Questions and answers on an antibody Fv against a DUF1425 domain-containing protein

What is the target? It is a DUF1425 domain-containing protein from Gammaproteobacteria, and the sequence shown may be one domain of it.

Target sequence: MNRDFHGLRSLLPGKAAWLIPALVLLLSACATHKTPDEVVLAPSLTGLVQIETLTESNDNGLLRVKITGRNMIDRVLTMDYQFDWLDKDGQMVDSVLSRKTRFTADRLRYFTIDGIAPSADVVSYRLYIDERAR

What does the binder look like at the outset? It is an antibody Fv, with each chain numbered sequentially from its first residue.

Starting VH and VL: VH: EVQLVESGGGLVQPGRSLRLSCAASGFKVRHNSMHWVRQAPGKGLEWVSGIDALGSITGYADSVKGRFTISRDNAKNSLYLQMNSLRAEDTALYYCAKTYVVEEDNSPYFDVWGQGTMVTVSS VL: DIQMTQSPSSVSASVGDRVTITCRATQGIYDFLAWYQQKPGKAPKLLIYAASKLQSGVPSRFSGSGSGTDFTLTISSLQPEDFATYYCQQLFSPLLTFGGGTKVEIK

This is the structural model for those sequences.
């Protein structure tokens, strides 16, 4: 049996190079992984609080975030919220403005949380909502 | 501009399945509670199902519970209704709708509706 | 479930008439009530929210009243563009419900 080694001619990388960029673009366009949620409810609030809307706007060059939710139960809920404000590199901006803030939601009523980013460097956020510790 | 466009309706036999889609533009589905509402020919509006902004809480009318499943695809900015074990009484125009809550009052209503997609369940 | 009983089911009226539509809930819903107008072949359009608050761009001839269980939509002077079907909706229960509708027809 003769094997034909017509040389180790280097494969022309041109077709493979074009396919790689296109494949990367297609993978990015077709990626189905879940976008990280901007609003995180504590597990104890699951089924007790429903998030209705989230609105992002610009307030004099600063990201403004408004969330409306609903207390789904026939009791007053006392809760805390905390914003983590993030720059383009995903790093926290000015952590003193991320302190927990107490609020109440009346029985079966809607509520609003309103936050303004501490600087123009903020491009994203994460809002944590949890039950008040005893 | 804010729009909702339903699709996936058609003629289907009883006991079969159909999947409705609702494409949103001008807002993010992952930021809003979304609903399906149906209207049988010559009849009134009936709420069918809803999903909250987080996608964690879903609700169903008793007439469809266990047969229909609401879901969404945030990457495609789309809402879905999977309809299984279809019955003649499911024949209707199906709308998707978006909840708005007025900031000053914390008062809800459906502010944006699609045009509807017709589902006909017939032998 | 909260049932919404809407009456009348239809009304024949002339331009300029006062039209009154009622909606009754089987239990108290506070003011979590919306009124919608639907024209043939179109999706519903909001008229009134929070039982009595007029949506921006809706003519002032439309008004809503009531709280608790009994609600009213009034058209003070019917116009040609007001011939439509009207629905109330409660948004108090997580299981949302609509009234049966009232068709307003030209006499």
């Amino acid at each position: 049996m003769n094997r034909d080694f017509h040389g180790l001619r280097s494969l022309l990388p041109g077709k493979a190079a074009w396919l790689i960029p296109a494949l990367v673009l297609l993978l990015s366009a077709c990626a189905t992984h879940k976008t990280p949620d901007e609003v995180v409810l504590a597990p104890s609030l699951t089924g007790l609080v429903q998030i209705e809307t989230l609105t992002e706007s610009n307030d004099n060059g600063l990201l403004r975030v408004k969330i409306t939710g609903r207390n789904m139960i026939d009791r007053v809920l006392t809760m805390d919220y905390q914003f983590d404000w993030l720059d383009k590199d995903g790093q926290m901006v000015d952590s003193v403005l991320s302190r927990k803030t107490r609020f109440t939601a009346d029985r079966l009523r809607y509520f609003t949380i309103d936050g303004i980013a501490p600087s123009a460097d903020v491009v994203s956020y994460r809002l944590y909502i949890d039950e008040r510790a005893r | 501009e804010v729009q909702l466009v339903e699709s996936g309706g058609g003629l289907v036999q009883p006991g079969r399945s159909l999947r409705l889609s609702c494409a949103a533009s001008g807002f993010k589905v992952r930021h809003n509670s979304m609903h399906w509402v149906r209207q049988a020919p010559g009849k009134g509006l009936e709420w069918v199902s809803g999903i909250d902004a987080l996608g964690s809480i879903t609700g169903y009318a008793d007439s469809v519970k266990g047969r229909f499943t609401i879901s969404r695809d945030n990457a495609k900015n789309s809402l879905y209704l999977q309809m299984n074990s279809l019955r003649a009484e499911d024949t209707a125009l199906y709308y998707c709708a978006k909840t708005y809550v007025v900031e000053e009052d914390n008062s809800p209503y459906f502010d944006v509706w699609g045009q509807g997609t017709m589902v006909t369940v017939s032998s | 479930d909260i049932q919404m009983t809407q009456s009348p089911s239809s009304v024949s009226a002339s331009v300029g008439d006062r039209v009154t539509i009622t909606c009754r809930a089987t239990q108290g819903i506070y003011d979590f009530l919306a009124w919608y107008q639907q024209k043939p072949g179109k999706a519903p359009k909001l008229l009134i929210y929070a039982a009595s608050k007029l949506q921006s761009g809706v003519p002032s001839r439309f008004s809503g009243s009531g709280s608790g269980t009994d609600f009213t939509l009034t058209i003070s002077s019917l116009q040609p563009e007001d011939f439509a079907t009207y629905y109330c909706q409660q948004l108090f229960s997580p299981l949302l419900t609509f009234g049966g509708g009232t068709k307003v027809e030209i006499k």

Where does it sit? The modelled site is mostly strands, with exposed backbone, a greasy patch (Val39, Leu41, Ile51) and charges of both signs. VH Arg30, His31 and Ser33 meet target Glu38 and the strand from Ile51 to Glu56. VH Asp52, Ala53, Leu54 and Ile57 cover Gln50, Ile51 and the greasy patch. The third VH loop reaches Lys66, Thr68, Tyr110 and Thr112, while VL lies near Arg70, Met72, Leu108 and Arg109.

How are candidates judged? Structures and rankings alike are computed, not measured. Each candidate is compared with the running best, which at first is the starting design.

What happens with VH p.Ser33Tyr/p.Thr99His? This candidate ranks far lower, and the running best stays. Ser33 hydrogen-bonds to Glu52 and to the backbone of Ile51 and Glu52, while Thr99 only grazes Glu52 and Thr53. With both substitutions the model loses a reliable binding pose. Tyrosine is much bulkier than serine, which may be the problem, but the pair leaves the blame unassigned.

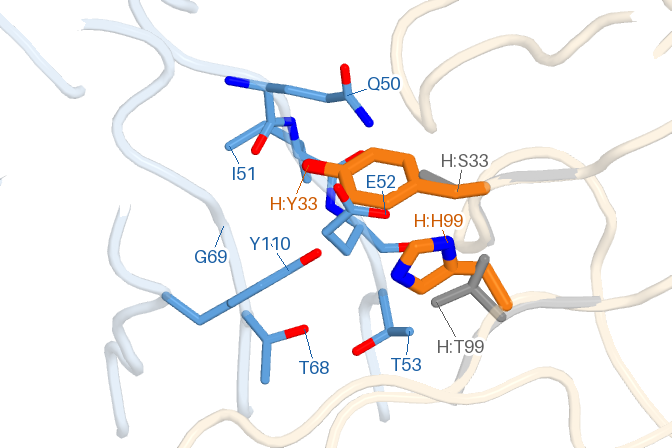
VH p.Ser33Tyr/p.Thr99His, old side chains gray and new ones orange, laid onto the earlier pose near target Glu52, Thr53 and Tyr110 in blue. These views use one predicted model apiece and draw its polar contacts as dashes; the discussion ignores those that don't recur across predictions.

What does VH p.His31Val with VL p.Phe92Trp do? It is expected to reduce affinity greatly, so the running best is unchanged. VH His31 hydrogen-bonds to target Glu38 and packs against Leu54 and Glu56; VL Phe92 packs on Leu108. The candidate's placement is too uncertain to read new contacts. Valine cannot replace histidine's polar link to Glu38, a possible reason, though the tryptophan may contribute.

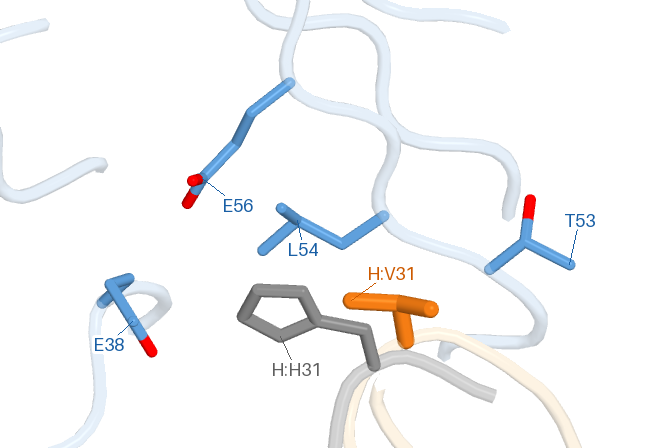
VH p.His31Val laid onto the earlier pose, with target Glu38, Leu54 and Glu56.

And VH p.His31Leu with VL p.Leu91Ile? It underperforms in silico by a wide margin and is not carried forward. VH His31 has the same role as before, and VL Leu91 makes only slight contact with target Arg70 and Tyr110. Again the predicted complex is not trustworthy. Leucine, like valine, lacks the polarity to pair with Glu38, so losing histidine is a plausible cause, not a proven one.

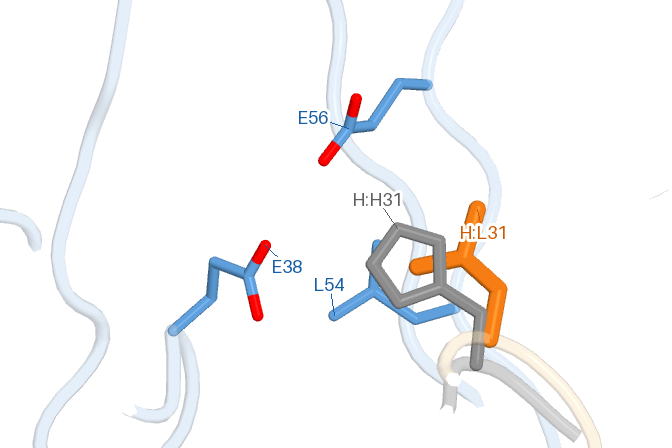
VH p.His31Leu laid onto the earlier pose, with target Glu38, Leu54 and Glu56.

How does VH p.Leu54His with VL p.Tyr30Trp fare? It is computed to be strongly unfavorable, and the running best remains. VH Leu54 fills the greasy patch of target Val39, Leu41 and Ile51, while VL Tyr30 packs on Arg109. No dependable pose survives the two substitutions. Histidine is more polar than leucine and probably suits that patch less well, but the VL change is not excluded.

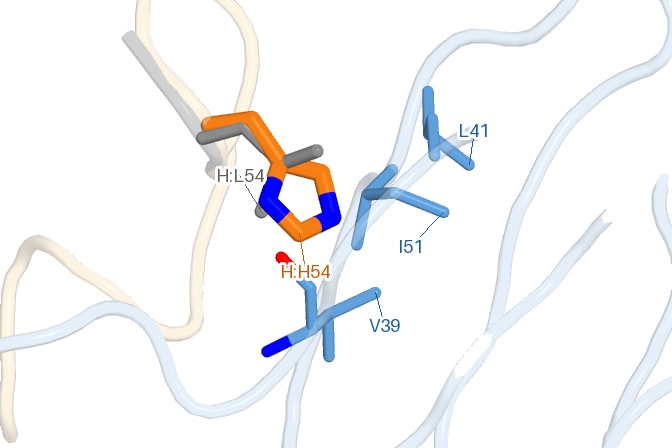
VH p.Leu54His laid onto the earlier pose, with target Val39, Leu41 and Ile51.

What about VH p.Ile57His/p.Asn106Thr? Predicted affinity is much lower, so neither substitution is kept. Ile57 packs on target Gln50; Asn106 packs on Tyr110 and Phe111 and hydrogen-bonds to Thr112. The model cannot settle on an interface for this candidate. Threonine is smaller than asparagine and may cover Tyr110 less well, yet the result cannot be divided between the two positions.

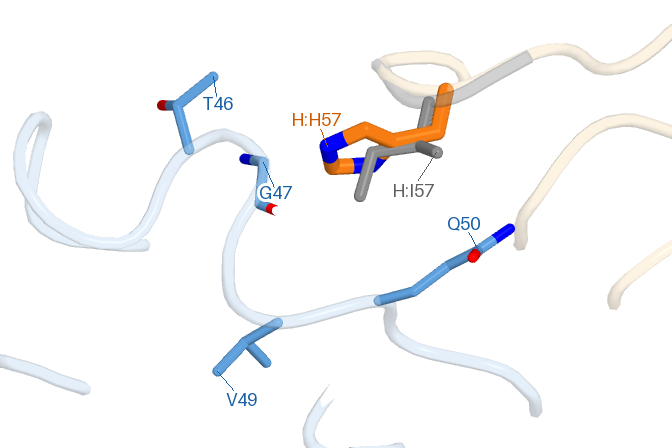
VH p.Ile57His, with target Thr46, Gly47, Val49 and Gln50.

Does VH p.Ser33Arg work on its own? It ranks far below the running best, which stands. Here a single substitution removes the small hydroxyl side chain that bonds to target Glu52 and the neighboring backbone, and confidence in the pose goes with it. Arginine's charge could in principle attract Glu52, so its size is the likelier difficulty, as it may be for tyrosine at this position.

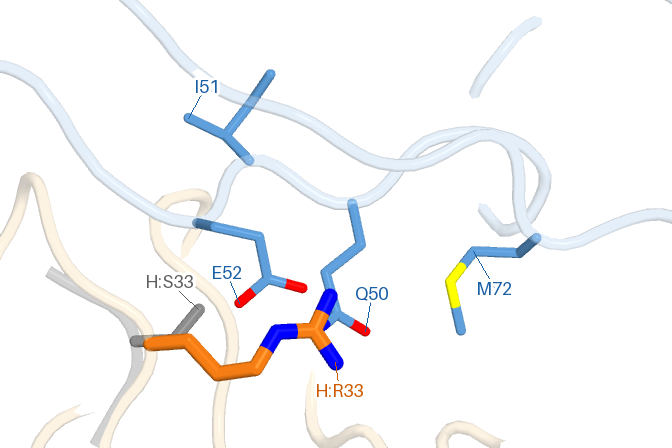
VH p.Ser33Arg laid onto the earlier pose, with target Gln50, Ile51, Glu52 and Met72.

What follows from VH p.Ala53Phe with VL p.Tyr30Trp? The pair is expected to reduce affinity sharply and is dropped. VH Ala53 lies against target Ile51 and Glu52 and shares a backbone-to-backbone hydrogen bond with Ile51. The candidate has no well-defined pose. Phenylalanine is far larger than alanine and may not fit so close to the strand, though VL Trp30 is present here too.

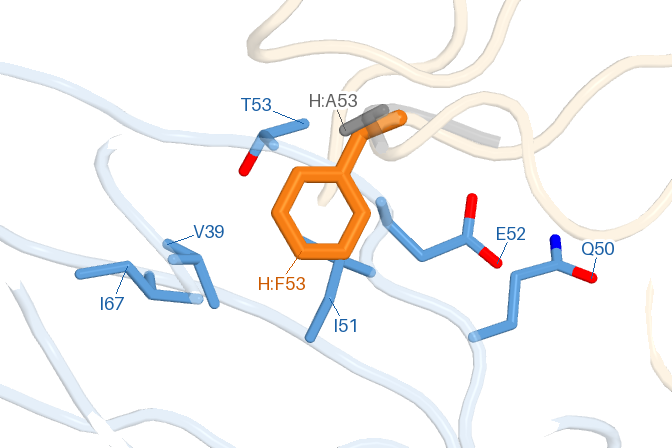
VH p.Ala53Phe laid onto the earlier pose, with target Gln50, Ile51, Glu52 and Thr53.

What does VH p.Asn106Leu do? It outperforms in silico and becomes the running best. Leu106 still packs on target Tyr110 but gives up Asn106's hydrogen bond to Thr112, and Ser33 loses one to the backbone of Glu52. The likely gain is a nonpolar side chain against an aromatic ring, although a count of contacts alone would not foretell it.

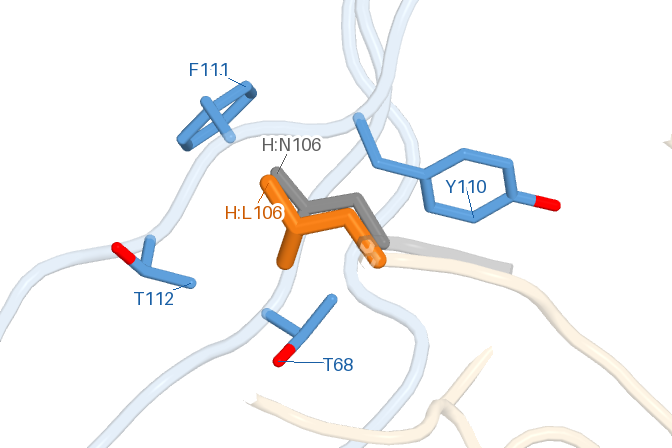
VH p.Asn106Leu, with target Thr68, Tyr110, Phe111 and Thr112.

Where does VH p.Tyr100Leu/p.Val101Tyr lead? It is computed to be highly unfavorable, and the design with Leu106 remains the running best. Tyr100 has no lasting target contact at this stage, whereas Val101 packs on target Glu52, Thr68 and Tyr110. The substituted loop cannot be placed reliably. Tyrosine may be too large for the spot valine occupies, but the two changes are not separated.

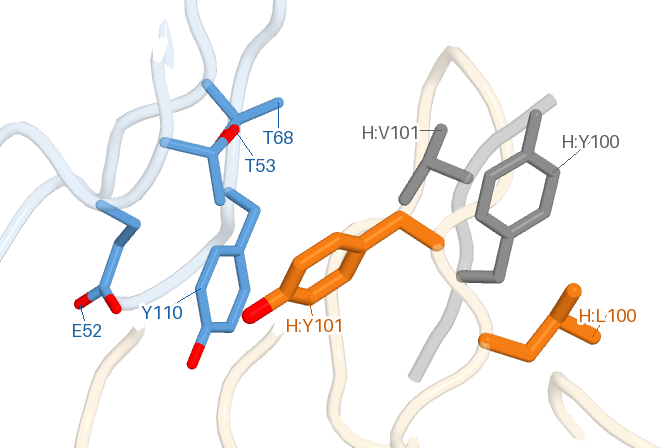
VH p.Tyr100Leu/p.Val101Tyr, with target Glu52, Thr53, Thr68 and Tyr110.

What does VH p.Thr99Leu with VL p.Phe32Tyr bring? Predicted affinity is higher, and both substitutions are carried forward. VH Leu99 now packs on target Glu52, which Thr99 merely brushed. VL Tyr32 keeps its packing on Tyr110 and replaces packing on Arg109 with a hydrogen bond. Tyrosine keeps an aromatic ring while adding a polar group, which plausibly helps beside arginine; how much each substitution contributes is unknown.

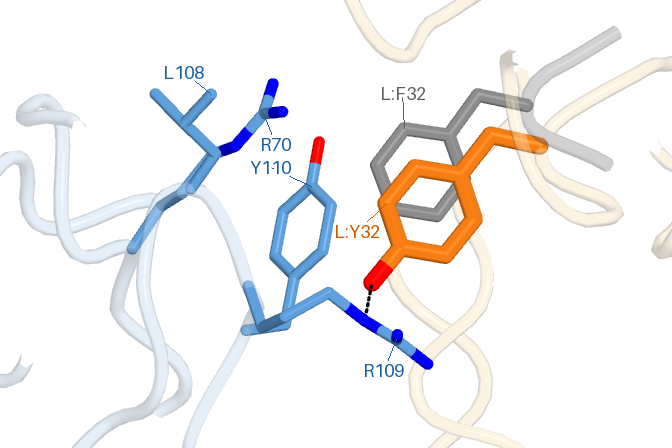
VL p.Phe32Tyr, with target Arg70, Leu108, Arg109 and Tyr110.

What about VH p.Val102Ser/p.Glu103Asn? This candidate ranks higher and becomes the new running best. Glu103's salt bridge with target Lys66 goes, but Asn103 packs on Lys66 and Thr112 and hydrogen-bonds to Thr68 and the backbone of Ile67. Glu104 provides a salt bridge to Lys66 in this design, and Val101's backbone bonds to Thr53. Ser102 only skims Thr68. Asparagine's neutral, polar side chain probably suits this strand, though the pair shares the credit.

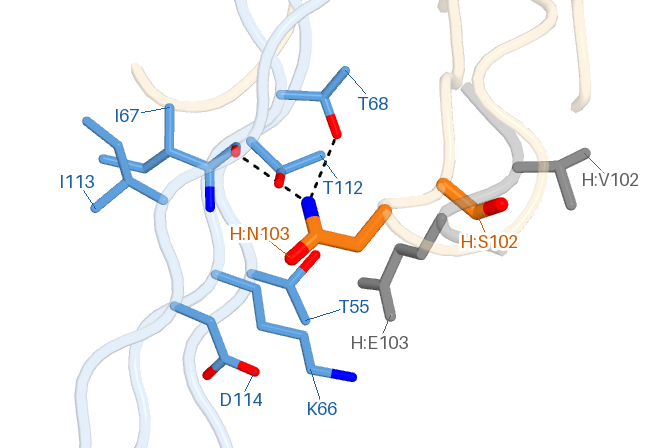
VH p.Val102Ser/p.Glu103Asn, with target Lys66, Ile67, Thr68 and Thr112.

Can VH p.Asn103Tyr/p.Leu106Tyr do the same job? It underperforms in silico by a large margin, so Asn103 and Leu106 stay. Tyr103 gains a hydrogen bond to target Asp114 but loses those to Ile67 and Thr68, while Tyr106 still packs on Tyr110 and Thr112. Elsewhere, Glu104's salt bridge with Lys66 disappears, as do bonds from Ser33 and Val101. The added bulk may disturb the loop, though neither tyrosine can be singled out.

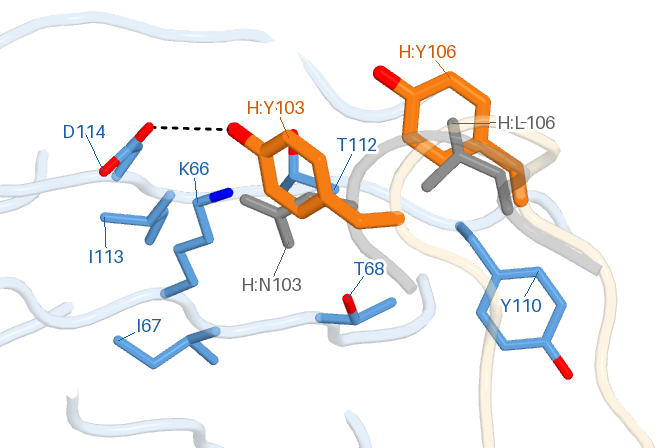
VH p.Asn103Tyr/p.Leu106Tyr, with target Lys66, Thr68, Tyr110 and Asp114.

How does VH p.Asp52Glu/p.Leu106Ile compare? It ranks lower, and the running best is kept. Glu52 in VH retains the contacts of Asp52 with target Gln50 and the backbone of Ile51, and Ile106 even adds packing on Phe111. The losses lie elsewhere: Arg30 from Glu38, His31 from Glu56, and Leu54 from Val39. Some other contacts are gained, so the contacts do not clearly explain the result.

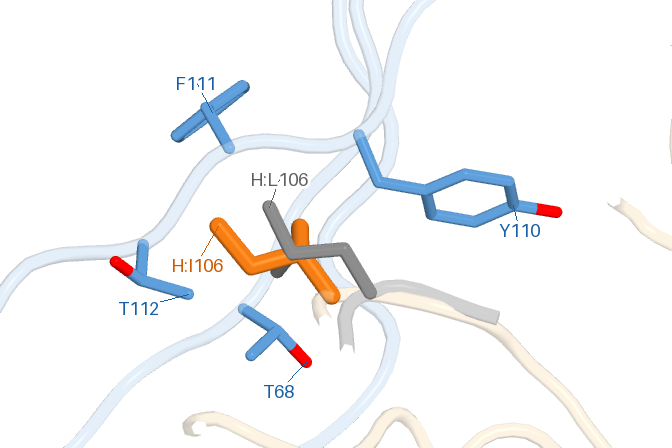
VH p.Leu106Ile, with target Thr68, Tyr110, Phe111 and Thr112.

And VL p.Tyr32Gly/p.Leu91Glu? It is expected to reduce affinity, and the running best does not change. Gly32 has no lasting contact, so the hydrogen bond to target Arg109 and the packing on Tyr110 are gone. Glu91 touches Arg70 and Tyr110 as lightly as Leu91 did. The missing tyrosine side chain is the plainest suspect, though VH contacts with Glu38, Ile51 and Glu52 are lost as well.

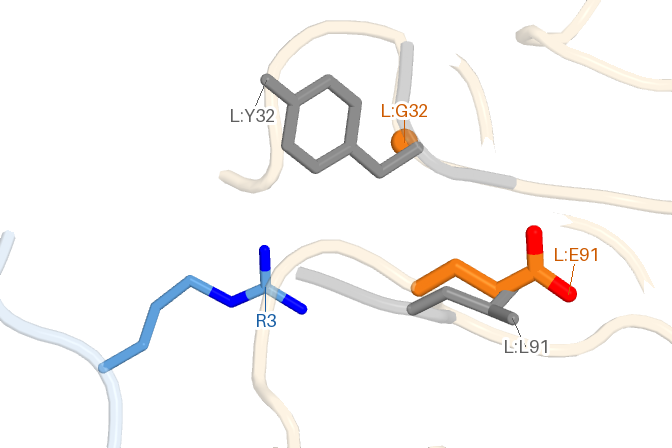
VL p.Tyr32Gly/p.Leu91Glu, the old binder laid onto the new pose, with target Arg3.

Does VH p.Ala53Leu change anything? Predicted affinity is essentially unchanged, so Ala53 is retained. Leu53 keeps the backbone bond and packing with target Ile51 and adds packing on Thr53. Meanwhile Ile57 loses its packing on Gly47 and Gln50, and Arg30 its packing on Glu38. Gains and losses seem to offset each other.

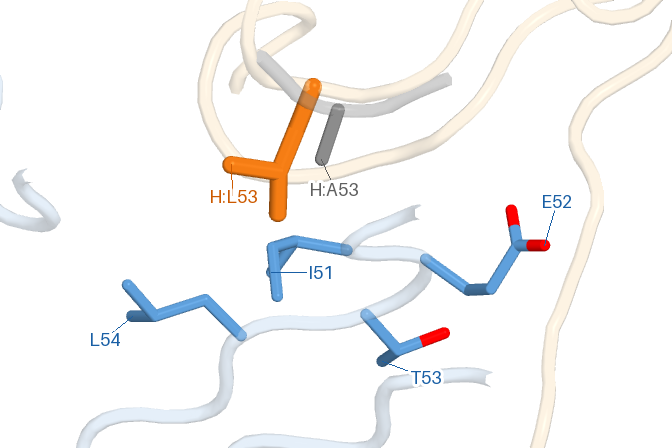
VH p.Ala53Leu, with target Ile51, Glu52, Thr53 and Leu54.

What does VH p.Val101Glu do? It is computed to be very unfavorable, and the running best holds. Val101 packs on target Glu52, Thr68 and Tyr110, and its backbone bonds to Thr53 and Thr68. With this one substitution, the model no longer gives a convincing pose. Placing a negative charge near Glu52 is a likely reason.

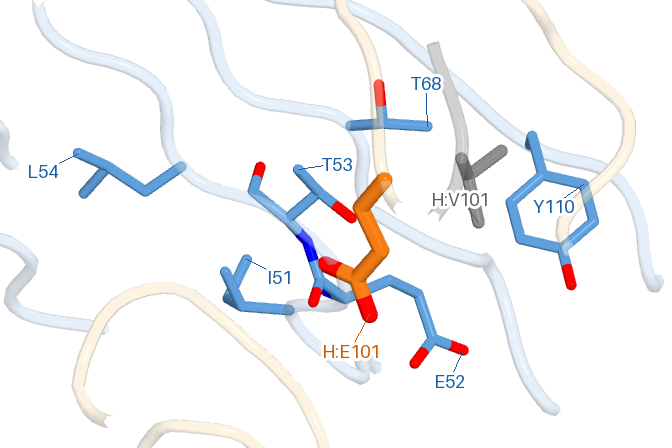
VH p.Val101Glu laid onto the earlier pose, with target Glu52, Thr53, Thr68 and Tyr110.

Which design is the overall best? It is the one carrying VH p.Thr99Leu/p.Val102Ser/p.Glu103Asn/p.Asn106Leu and VL p.Phe32Tyr. It ranks far higher than the starting design, with a confidently predicted interface, but whether it binds is unknown.

Final VH and VL: VH: EVQLVESGGGLVQPGRSLRLSCAASGFKVRHNSMHWVRQAPGKGLEWVSGIDALGSITGYADSVKGRFTISRDNAKNSLYLQMNSLRAEDTALYYCAKLYVSNEDLSPYFDVWGQGTMVTVSS VL: DIQMTQSPSSVSASVGDRVTITCRATQGIYDYLAWYQQKPGKAPKLLIYAASKLQSGVPSRFSGSGSGTDFTLTISSLQPEDFATYYCQQLFSPLLTFGGGTKVEIK

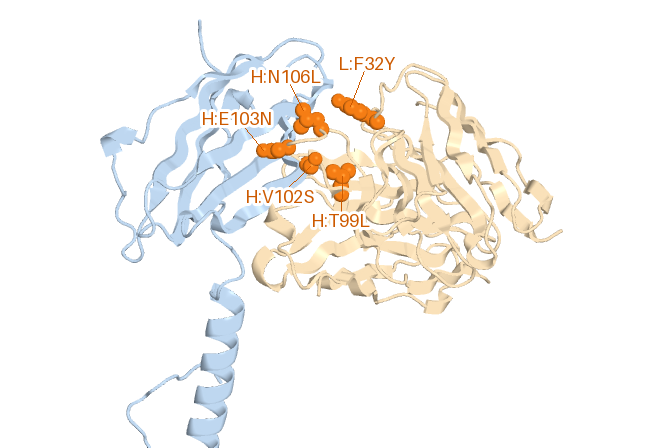
The whole final complex, target pale blue and binder pale orange, with side chains that differ from the start as orange spheres.

What does this target want from a binder? In VH, the predictions favor a small serine at 33, where both tyrosine and arginine fail, the latter alone. They favor histidine at 31 facing Glu38 and leucine at 54 in the greasy patch, though the alternatives there were tried only in pairs. Position 53 tolerates alanine or leucine; phenylalanine fell in a pair.

In the third VH loop, valine at 101 looks important, and a negative charge there is best avoided. Leucine at 106 is favored over asparagine by a direct test, while threonine, tyrosine and isoleucine did poorly only alongside other changes. Asparagine at 103 and leucine at 99 belong to favorable pairs, so their separate worth is unsettled, and Glu104 offers Lys66 an opposite charge. In VL, an aromatic side chain at 32 appears useful, with tyrosine adding a polar link to Arg109. Overall, the predictions favor small or polar groups along the strand backbone, greasy ones over the greasy patch and Tyr110, and caution with bulk where the fit is close.